# Substitutions in a minibinder against a Prevotellamassilia META domain protein

The binder covered a patch of β-strands and adjoining loops on its target, a META domain-containing protein from Prevotellamassilia. Every verdict on binding here rests on a prediction, with structures and outcomes alike computed rather than measured.

Target sequence: MKSIFLTLLSLGLLTACSASRSAYTLGGEWDVVNLNGTAITPDSTNTPWLGFNLNEGQVYGYTGCNQLNGGLDAKALFDGKASFDRIAMTQRLCPDSRYEKLLIETLGKVTGVKTDKKQIKLLDKEGKEIMTLKKRK

Starting binder, 83 residues: MDDYVVVPMNLRILEKGKPPYYVPFYVVYKKDEYDPDNPFKYMTVEIVPDDLKERYTKEDILKMSKEELEELIKKGRKILGLR

In silico complex, binder last:
Amino acid sequence: MKSIFLTLLSLGLLTACSASRSAYTLGGEWDVVNLNGTAITPDSTNTPWLGFNLNEGQVYGYTGCNQLNGGLDAKALFDGKASFDRIAMTQRLCPDSRYEKLLIETLGKVTGVKTDKKQIKLLDKEGKEIMTLKKRK
Amino acid sequence: MDDYVVVPMNLRILEKGKPPYYVPFYVVYKKDEYDPDNPFKYMTVEIVPDDLKERYTKEDILKMSKEELEELIKKGRKILGLR
């Protein structure tokens, strides 16, 4: 119930709307559809995806083979910054794990985030879009 | 302990500035969230925190009271930034 300071947020309503909209669009579960230039064909069992639990400060997801979990600084996301500094991952061996290594390597390069209507773009330190996420159904 | 399922795992840790490393620990699930056909769907991650000086055996975990186990989970989650 700390929303009492929302009066301060109302002073920056136009920017608060952008910040609130950015935070709202980041939450939930997202299919990885492009990974460092590689387009990913959706598959019900092998599609990598990421989830952002903004209330708990958690990233979680699926590499197409293994599950992952890690910390997430939700406050930094509102400033367009993202970093996946420590991720724990299961160790299953899968017949099809073609995207796993590339996903993990790409996550390690992420420093920024931006959103448009239905997509999240994760950015490297030069501002290059290195991962594209699309809302899961 | 009646509300939880404890599963041993050896997880791979990916941390910036370090090579990948592996940590044995126990993943604790709430019983009503654990699905044996998809055990990772509701995974509550518990990682041996760097600030803990001791590792717990399976026997140690199974002997813990519910209160002790919940405190251990809380410590592990705090390190990862999880609630």

The binder's first strand paired with the target's backbone around I87 and M89. Binder F40, in a loop, lay against target Q67 and T90, and the binder's C-terminal end reached target E56, Q58 and G71. Each variant was built on the running best and compared with it. All substitutions were in the binder.

## 1. V45N and L80T

V45, in the third strand, had no stable contact with the target. L80, in the second helix, formed a backbone hydrogen bond with target G71. The pair was predicted to be harmless, and the starting design remained the running best.

Neither new residue held a contact, the binder shifted, and its L82 left target Q58. These C-terminal contacts appeared to be dispensable.

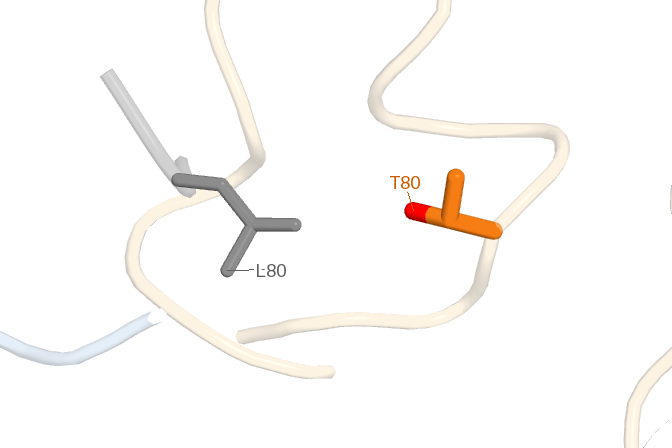
L80T, with the old binder laid onto the new pose and no target residue near enough to draw; close-ups show old side chains in gray, new ones in orange and target residues in blue. The close-ups each come from a single predicted structure, whose polar contacts are dashed; the text counts only contacts that most of the models share.

## 2. Y22N and E46V

Y22, in the second strand, rested against target Q91, while E46, in the third, made no lasting contact. Computed binding went up, and this variant became the running best.

N22 only grazed Q91, and V46 stayed clear of the target. Binder L14 gained packing against target I87, and binder M43 a backbone hydrogen bond to target Q58. Valine suits β-strands and may have steadied the fold, but neither substitution was tested alone.

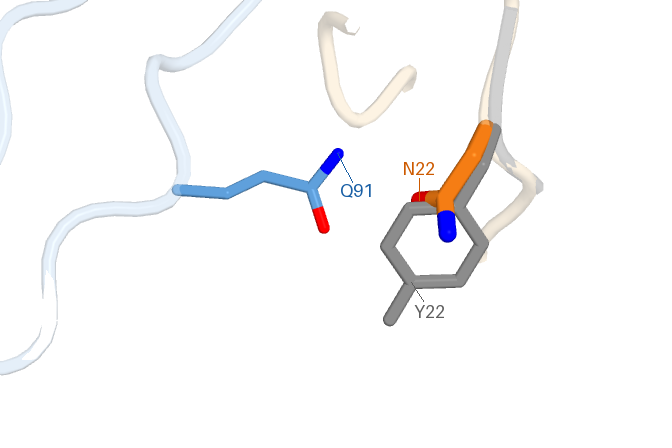
Y22N beside target Q91.

## 3. R12K and L14W

Both positions lay in the first strand. R12 paired with the backbone of target M89 and leaned on target Q91. L14 paired with target I87 and packed against target I87, M89 and I104. Computed binding held level, so the variant was set aside.

Both backbone pairings survived. K12 added packing on M89, while the larger W14 traded M89 for target G108. Strand pairing uses main-chain atoms, which probably explains the tolerance.

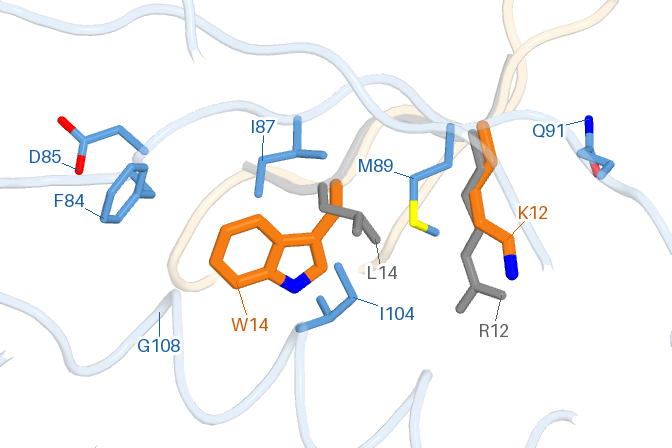
R12K and L14W among target residues including I87, M89, Q91, I104 and G108.

## 4. P39N and L80V

The loop residue P39 sat against target Q67, and L80 now only skimmed target G70, G71, R86 and A88. These substitutions were predicted to be harmless but no help, and were dropped.

N39 nearly lost Q67, and V80 made a backbone hydrogen bond to R86. Binder K41 lost its salt bridge to target E29 and its packing on target Y60. Either the gain offset the losses or these contacts mattered little.

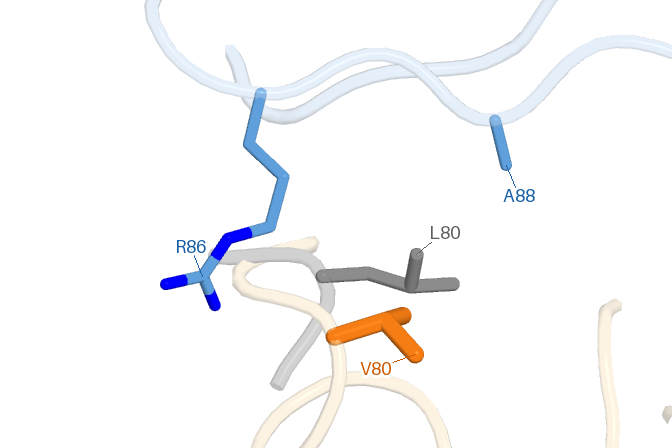
L80V near target R86 and A88.

## 5. L14M and N38I

L14 lay against target I87, M89 and I104, and the loop residue N38 brushed target E29, W49 and Q67. The running best stayed in place, as computed binding hardly moved.

M14 reproduced leucine's contacts, as might be expected of a flexible hydrophobic residue of similar size. I38 settled against W49 with no evident benefit.

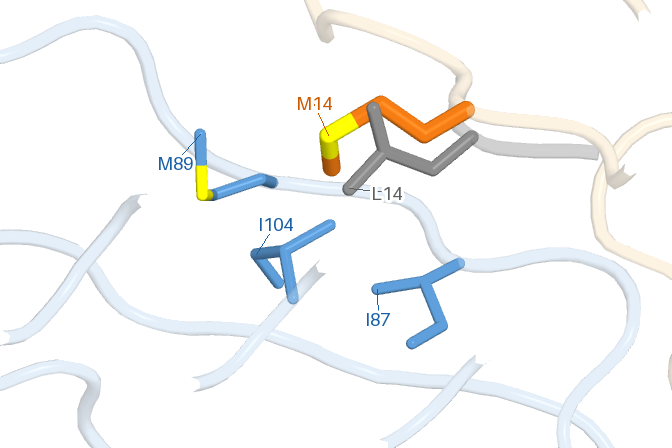
L14M against target I87, M89 and I104.

## 6. I13V and M43N

I13, in the first strand, touched target R86 and A88. M43, in a loop, packed on target N69 and made a backbone hydrogen bond to target Q58. The changes were predicted to be harmless and were not kept.

The shorter V13 retained only R86, and N43 scarcely reached Q58. New backbone hydrogen bonds, from binder D37 to target Q67 and from binder F40 to Q58, may have compensated.

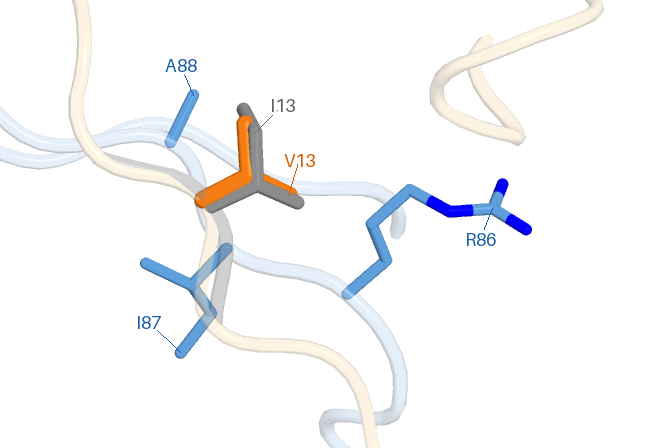
I13V beside target R86, I87 and A88.

## 7. R12V and I13D

R12 paired with target M89 and touched target Q91, and its neighbor I13 covered target R86 and A88. Computed binding went down, and the variant was discarded.

The model could not place this binder reliably, so its contacts were unknown. Aspartate is a poor strand former and would put a charge where a hydrophobic side chain had packed. That made I13D a plausible cause, although R12V could have contributed.

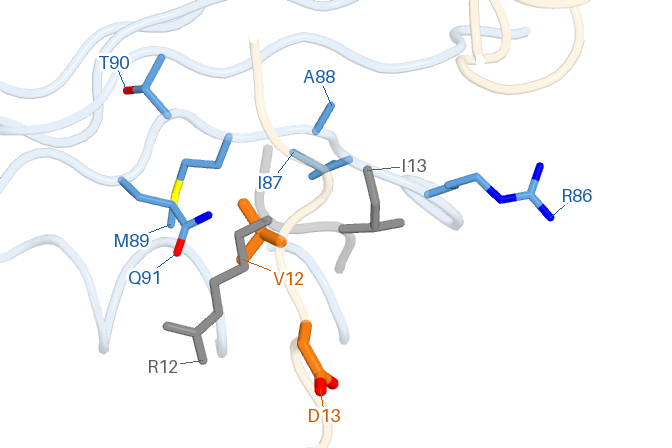
R12V and I13D, laid onto the earlier design's pose, along target R86 to Q91.

## 8. N10Y and F40E

N10, in the first strand, made a backbone hydrogen bond to target Q91. F40 lay across target Q67, L68, N69 and T90 and hydrogen-bonded to N69 through a backbone group. Together the substitutions were predicted to be harmless, leaving the running best unchanged.

Y10 kept its bond, but the binder moved and E40 met target Y62 instead. Binder P39 lost Q67, and binder K41 lost its salt bridge. The loop seemed able to sit in more than one way.

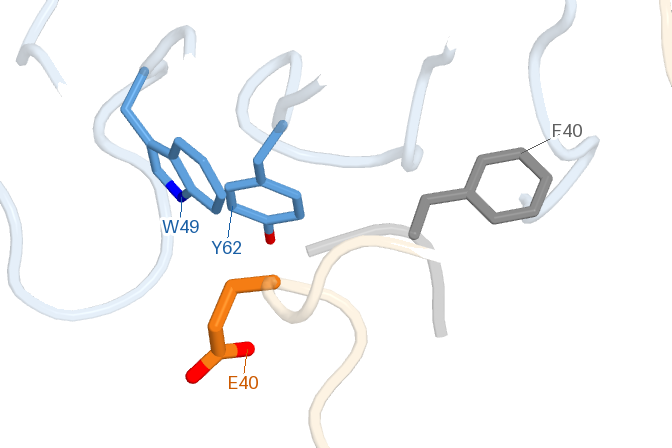
F40E with target W49 and Y62, the old binder laid onto the new pose.

## 9. V5L and V27L

Neither V5, in the first strand, nor V27, in the second, was in steady contact with the target. Computed binding went up sharply, and both substitutions were carried forward.

The leucines also stayed off the target. Binder L11 gained packing on target M89, and binder N38 and F40 gained hydrogen bonds to target E29 and Q58, while binder K16 and M43 lost bonds to target S83 and Q58. The larger side chains may have filled out the binder's own packing and so positioned its binding surface better, though their separate effects were unknown.

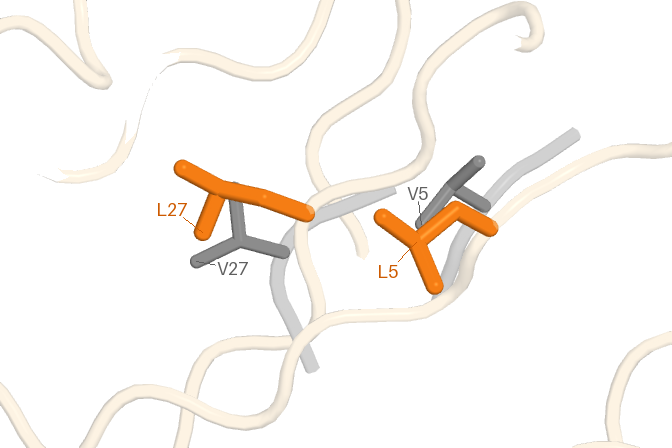
V5L and V27L, with the old binder laid onto the new pose and no target residue close enough to show.

## 10. D37Y and F40Y

D37 made only glancing contact with target W49 and Q67. F40, in the same loop, packed on target Q67, L68 and N69 and had a backbone hydrogen bond to target Q58. This pair was predicted to be very harmful and was rejected.

Y37 found no stable partner, Y40 touched only Q67 and target T90, and binder L11 lost target M89. The added hydroxyl may have fitted poorly, but glutamate had been tolerated at position 40 in an earlier background, so losing D37 could have mattered as much.

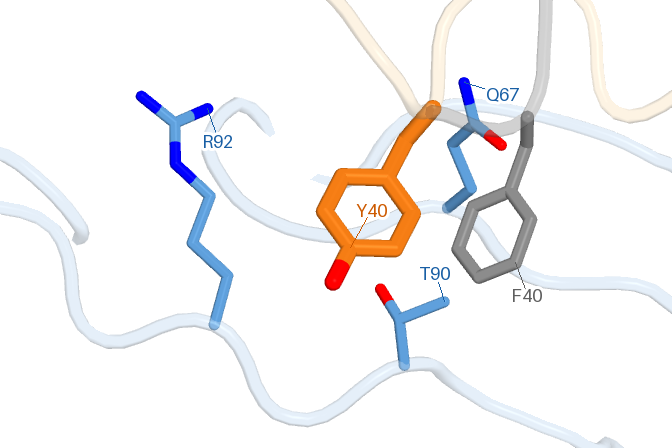
F40Y with target Q67, T90 and R92, the old binder laid onto the new pose.

## 11. I13Y and D37M

I13 rested on target A88, and D37 lay at the fringe of target W49 and Q67. A steep fall in computed binding followed, and neither substitution was retained.

Y13 still touched A88 and M37 still grazed Q67, so the contacts did not explain the drop. Both variants that replaced D37 fared very poorly, suggesting that aspartate helped shape the loop. Tyrosine may also have been too bulky at position 13.

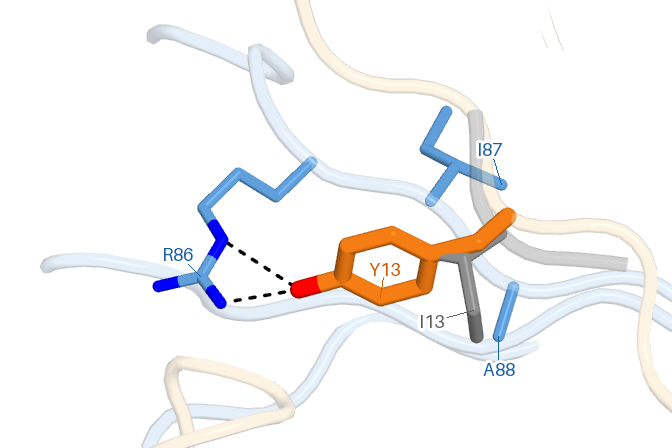
I13Y next to target R86, I87 and A88.

## 12. L14V and L82K

In this running best, L14 contributed only its backbone pairing with target I87, and L82, near the C terminus, lay on target Q58. The substitutions were predicted to be harmful and went no further.

V14 kept the pairing and touched target I104, while K82 stayed on Q58. No lost contact accounted for the result. Valine's shorter reach or lysine's charge might have been responsible.

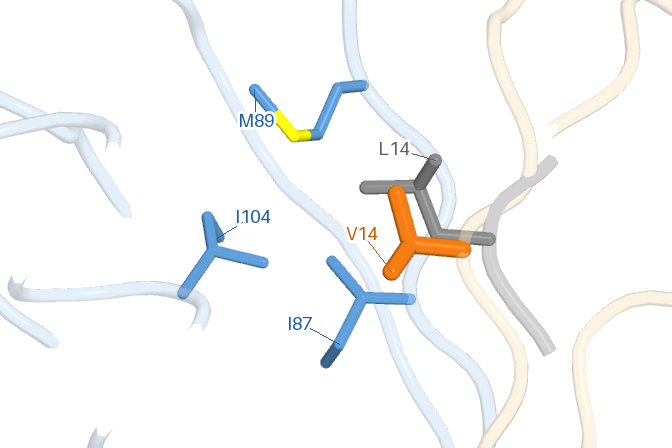
L14V facing target I87, M89 and I104.

## 13. T44V and D50N

T44, in the third strand, and D50, in a loop, both lacked persistent target contacts. The pair was predicted to be helpful and joined the running best.

V44 and N50 likewise stayed off the target. Any benefit was presumably indirect, perhaps through a more hydrophobic strand or the removal of a negative charge.

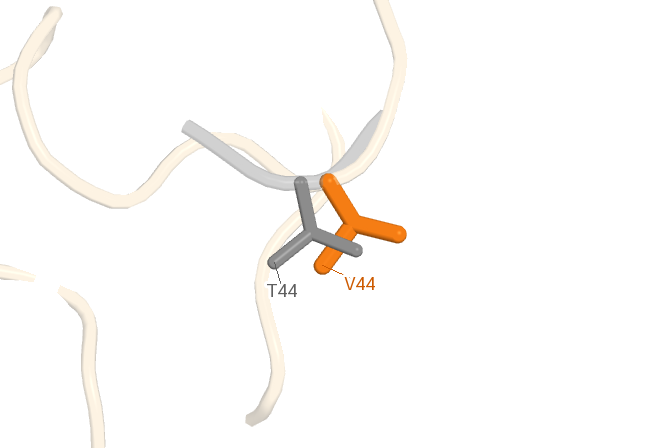
T44V, with no target residue within drawing range.

## 14. V45M and R55K

V45 and the loop residue R55 had no regular partners on the target. With these substitutions computed binding went down, so the running best stood.

The new residues made no steady contacts either, leaving the decline unexplained. Asparagine had been tolerated at position 45 in variant 1, so a strict need for valine seemed unlikely.

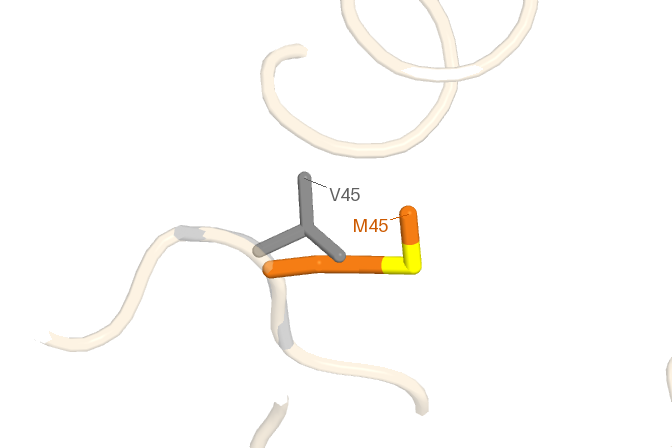
V45M, with no target residue near enough to appear.

## 15. E15D and K78V

E15, in the first strand, packed on target R86 and formed a salt bridge with it. K78, in the second helix, just brushed the same arginine. The variant was predicted to be strongly harmful and was dropped.

D15 kept both interactions, and V78 was out of contact. Binder N22 lost a hydrogen bond to target Q91, and binder L82 left target Q58. The shorter acid may have pulled the strand out of position, or valine may have weakened the helix.

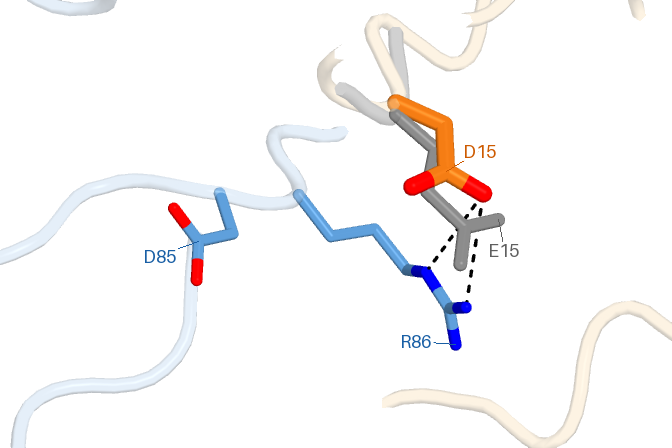
E15D beside target D85 and R86.

## 16. E33K and K53N

E33 and K53 sat in loops with no sustained target contact. Computed binding was essentially unchanged, and the variant was not adopted.

K33 and N53 also stayed clear of the target, which probably explained why even a charge reversal was tolerated.

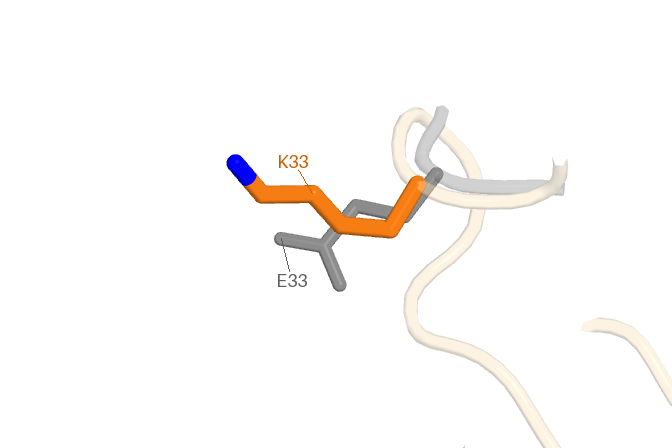
E33K, with no target residue close enough to draw.

## 17. L11F and K16H

L11, in the first strand, packed across target A88, M89 and T90. K16, in the following loop, lay against target D85 and paired with its backbone. Computed binding went down markedly, and both substitutions were rejected.

F11 touched only T90, H16 kept just the backbone bond, and binder N22 lost its hydrogen bond to target Q91. Rigid rings may have fitted less well than the flexible chains they replaced, and histidine would offer less positive charge near D85.

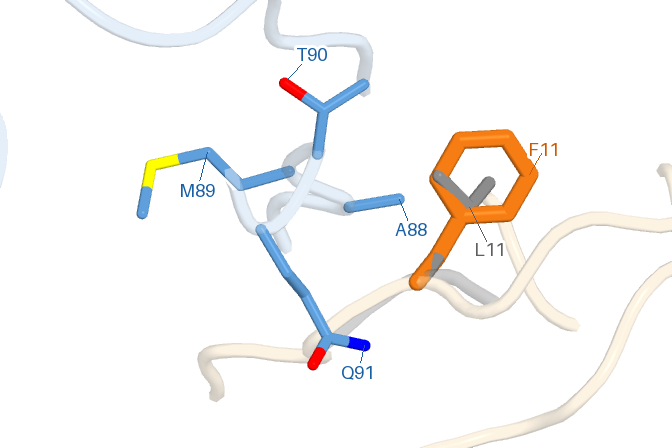
L11F against target A88, M89, T90 and Q91.

## The resulting design

The overall best was variant 13, which carried V5L, Y22N, V27L, T44V, E46V and D50N. Its computed binding was far above that of the start, and its interface was modelled with confidence.

Final sequence: MDDYLVVPMNLRILEKGKPPYNVPFYLVYKKDEYDPDNPFKYMVVVIVPNDLKERYTKEDILKMSKEELEELIKKGRKILGLR

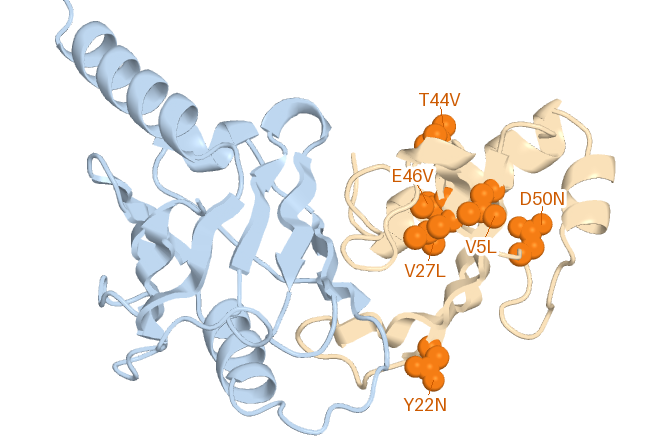
The whole final complex, with the target in pale blue, the binder in pale orange and side chains that differ from the start as orange spheres.

## What this target wants from a binder

The predictions favored binder residues 10 to 16 running along target D85 to Q91, held by backbone hydrogen bonds at positions 10, 12, 14 and 16. The preferred side chains were leucine at 11, a branched aliphatic residue at 13, glutamate at 15 for target R86 and lysine at 16 beside target D85. Position 12 accepted arginine or lysine, and position 14 accepted leucine, methionine or tryptophan. Binder N22 added a hydrogen bond to target Q91.

A second, more adaptable patch came from the binder's loop. N38 lay on target W49 and Y60, P39 and F40 covered target Q67 to N69, and K41 formed a salt bridge with target E29. At the edge, binder R77 paired with target E56 and binder L82 touched target Q58. The largest predicted gain came from outside the interface, with leucines at 5 and 27.

Because substitutions came in pairs, the cautions remained tentative. The predictions argued against replacing D37, placing aspartate or tyrosine at 13, shortening the side chains at 14 or 15, and introducing rings at 11 or 16.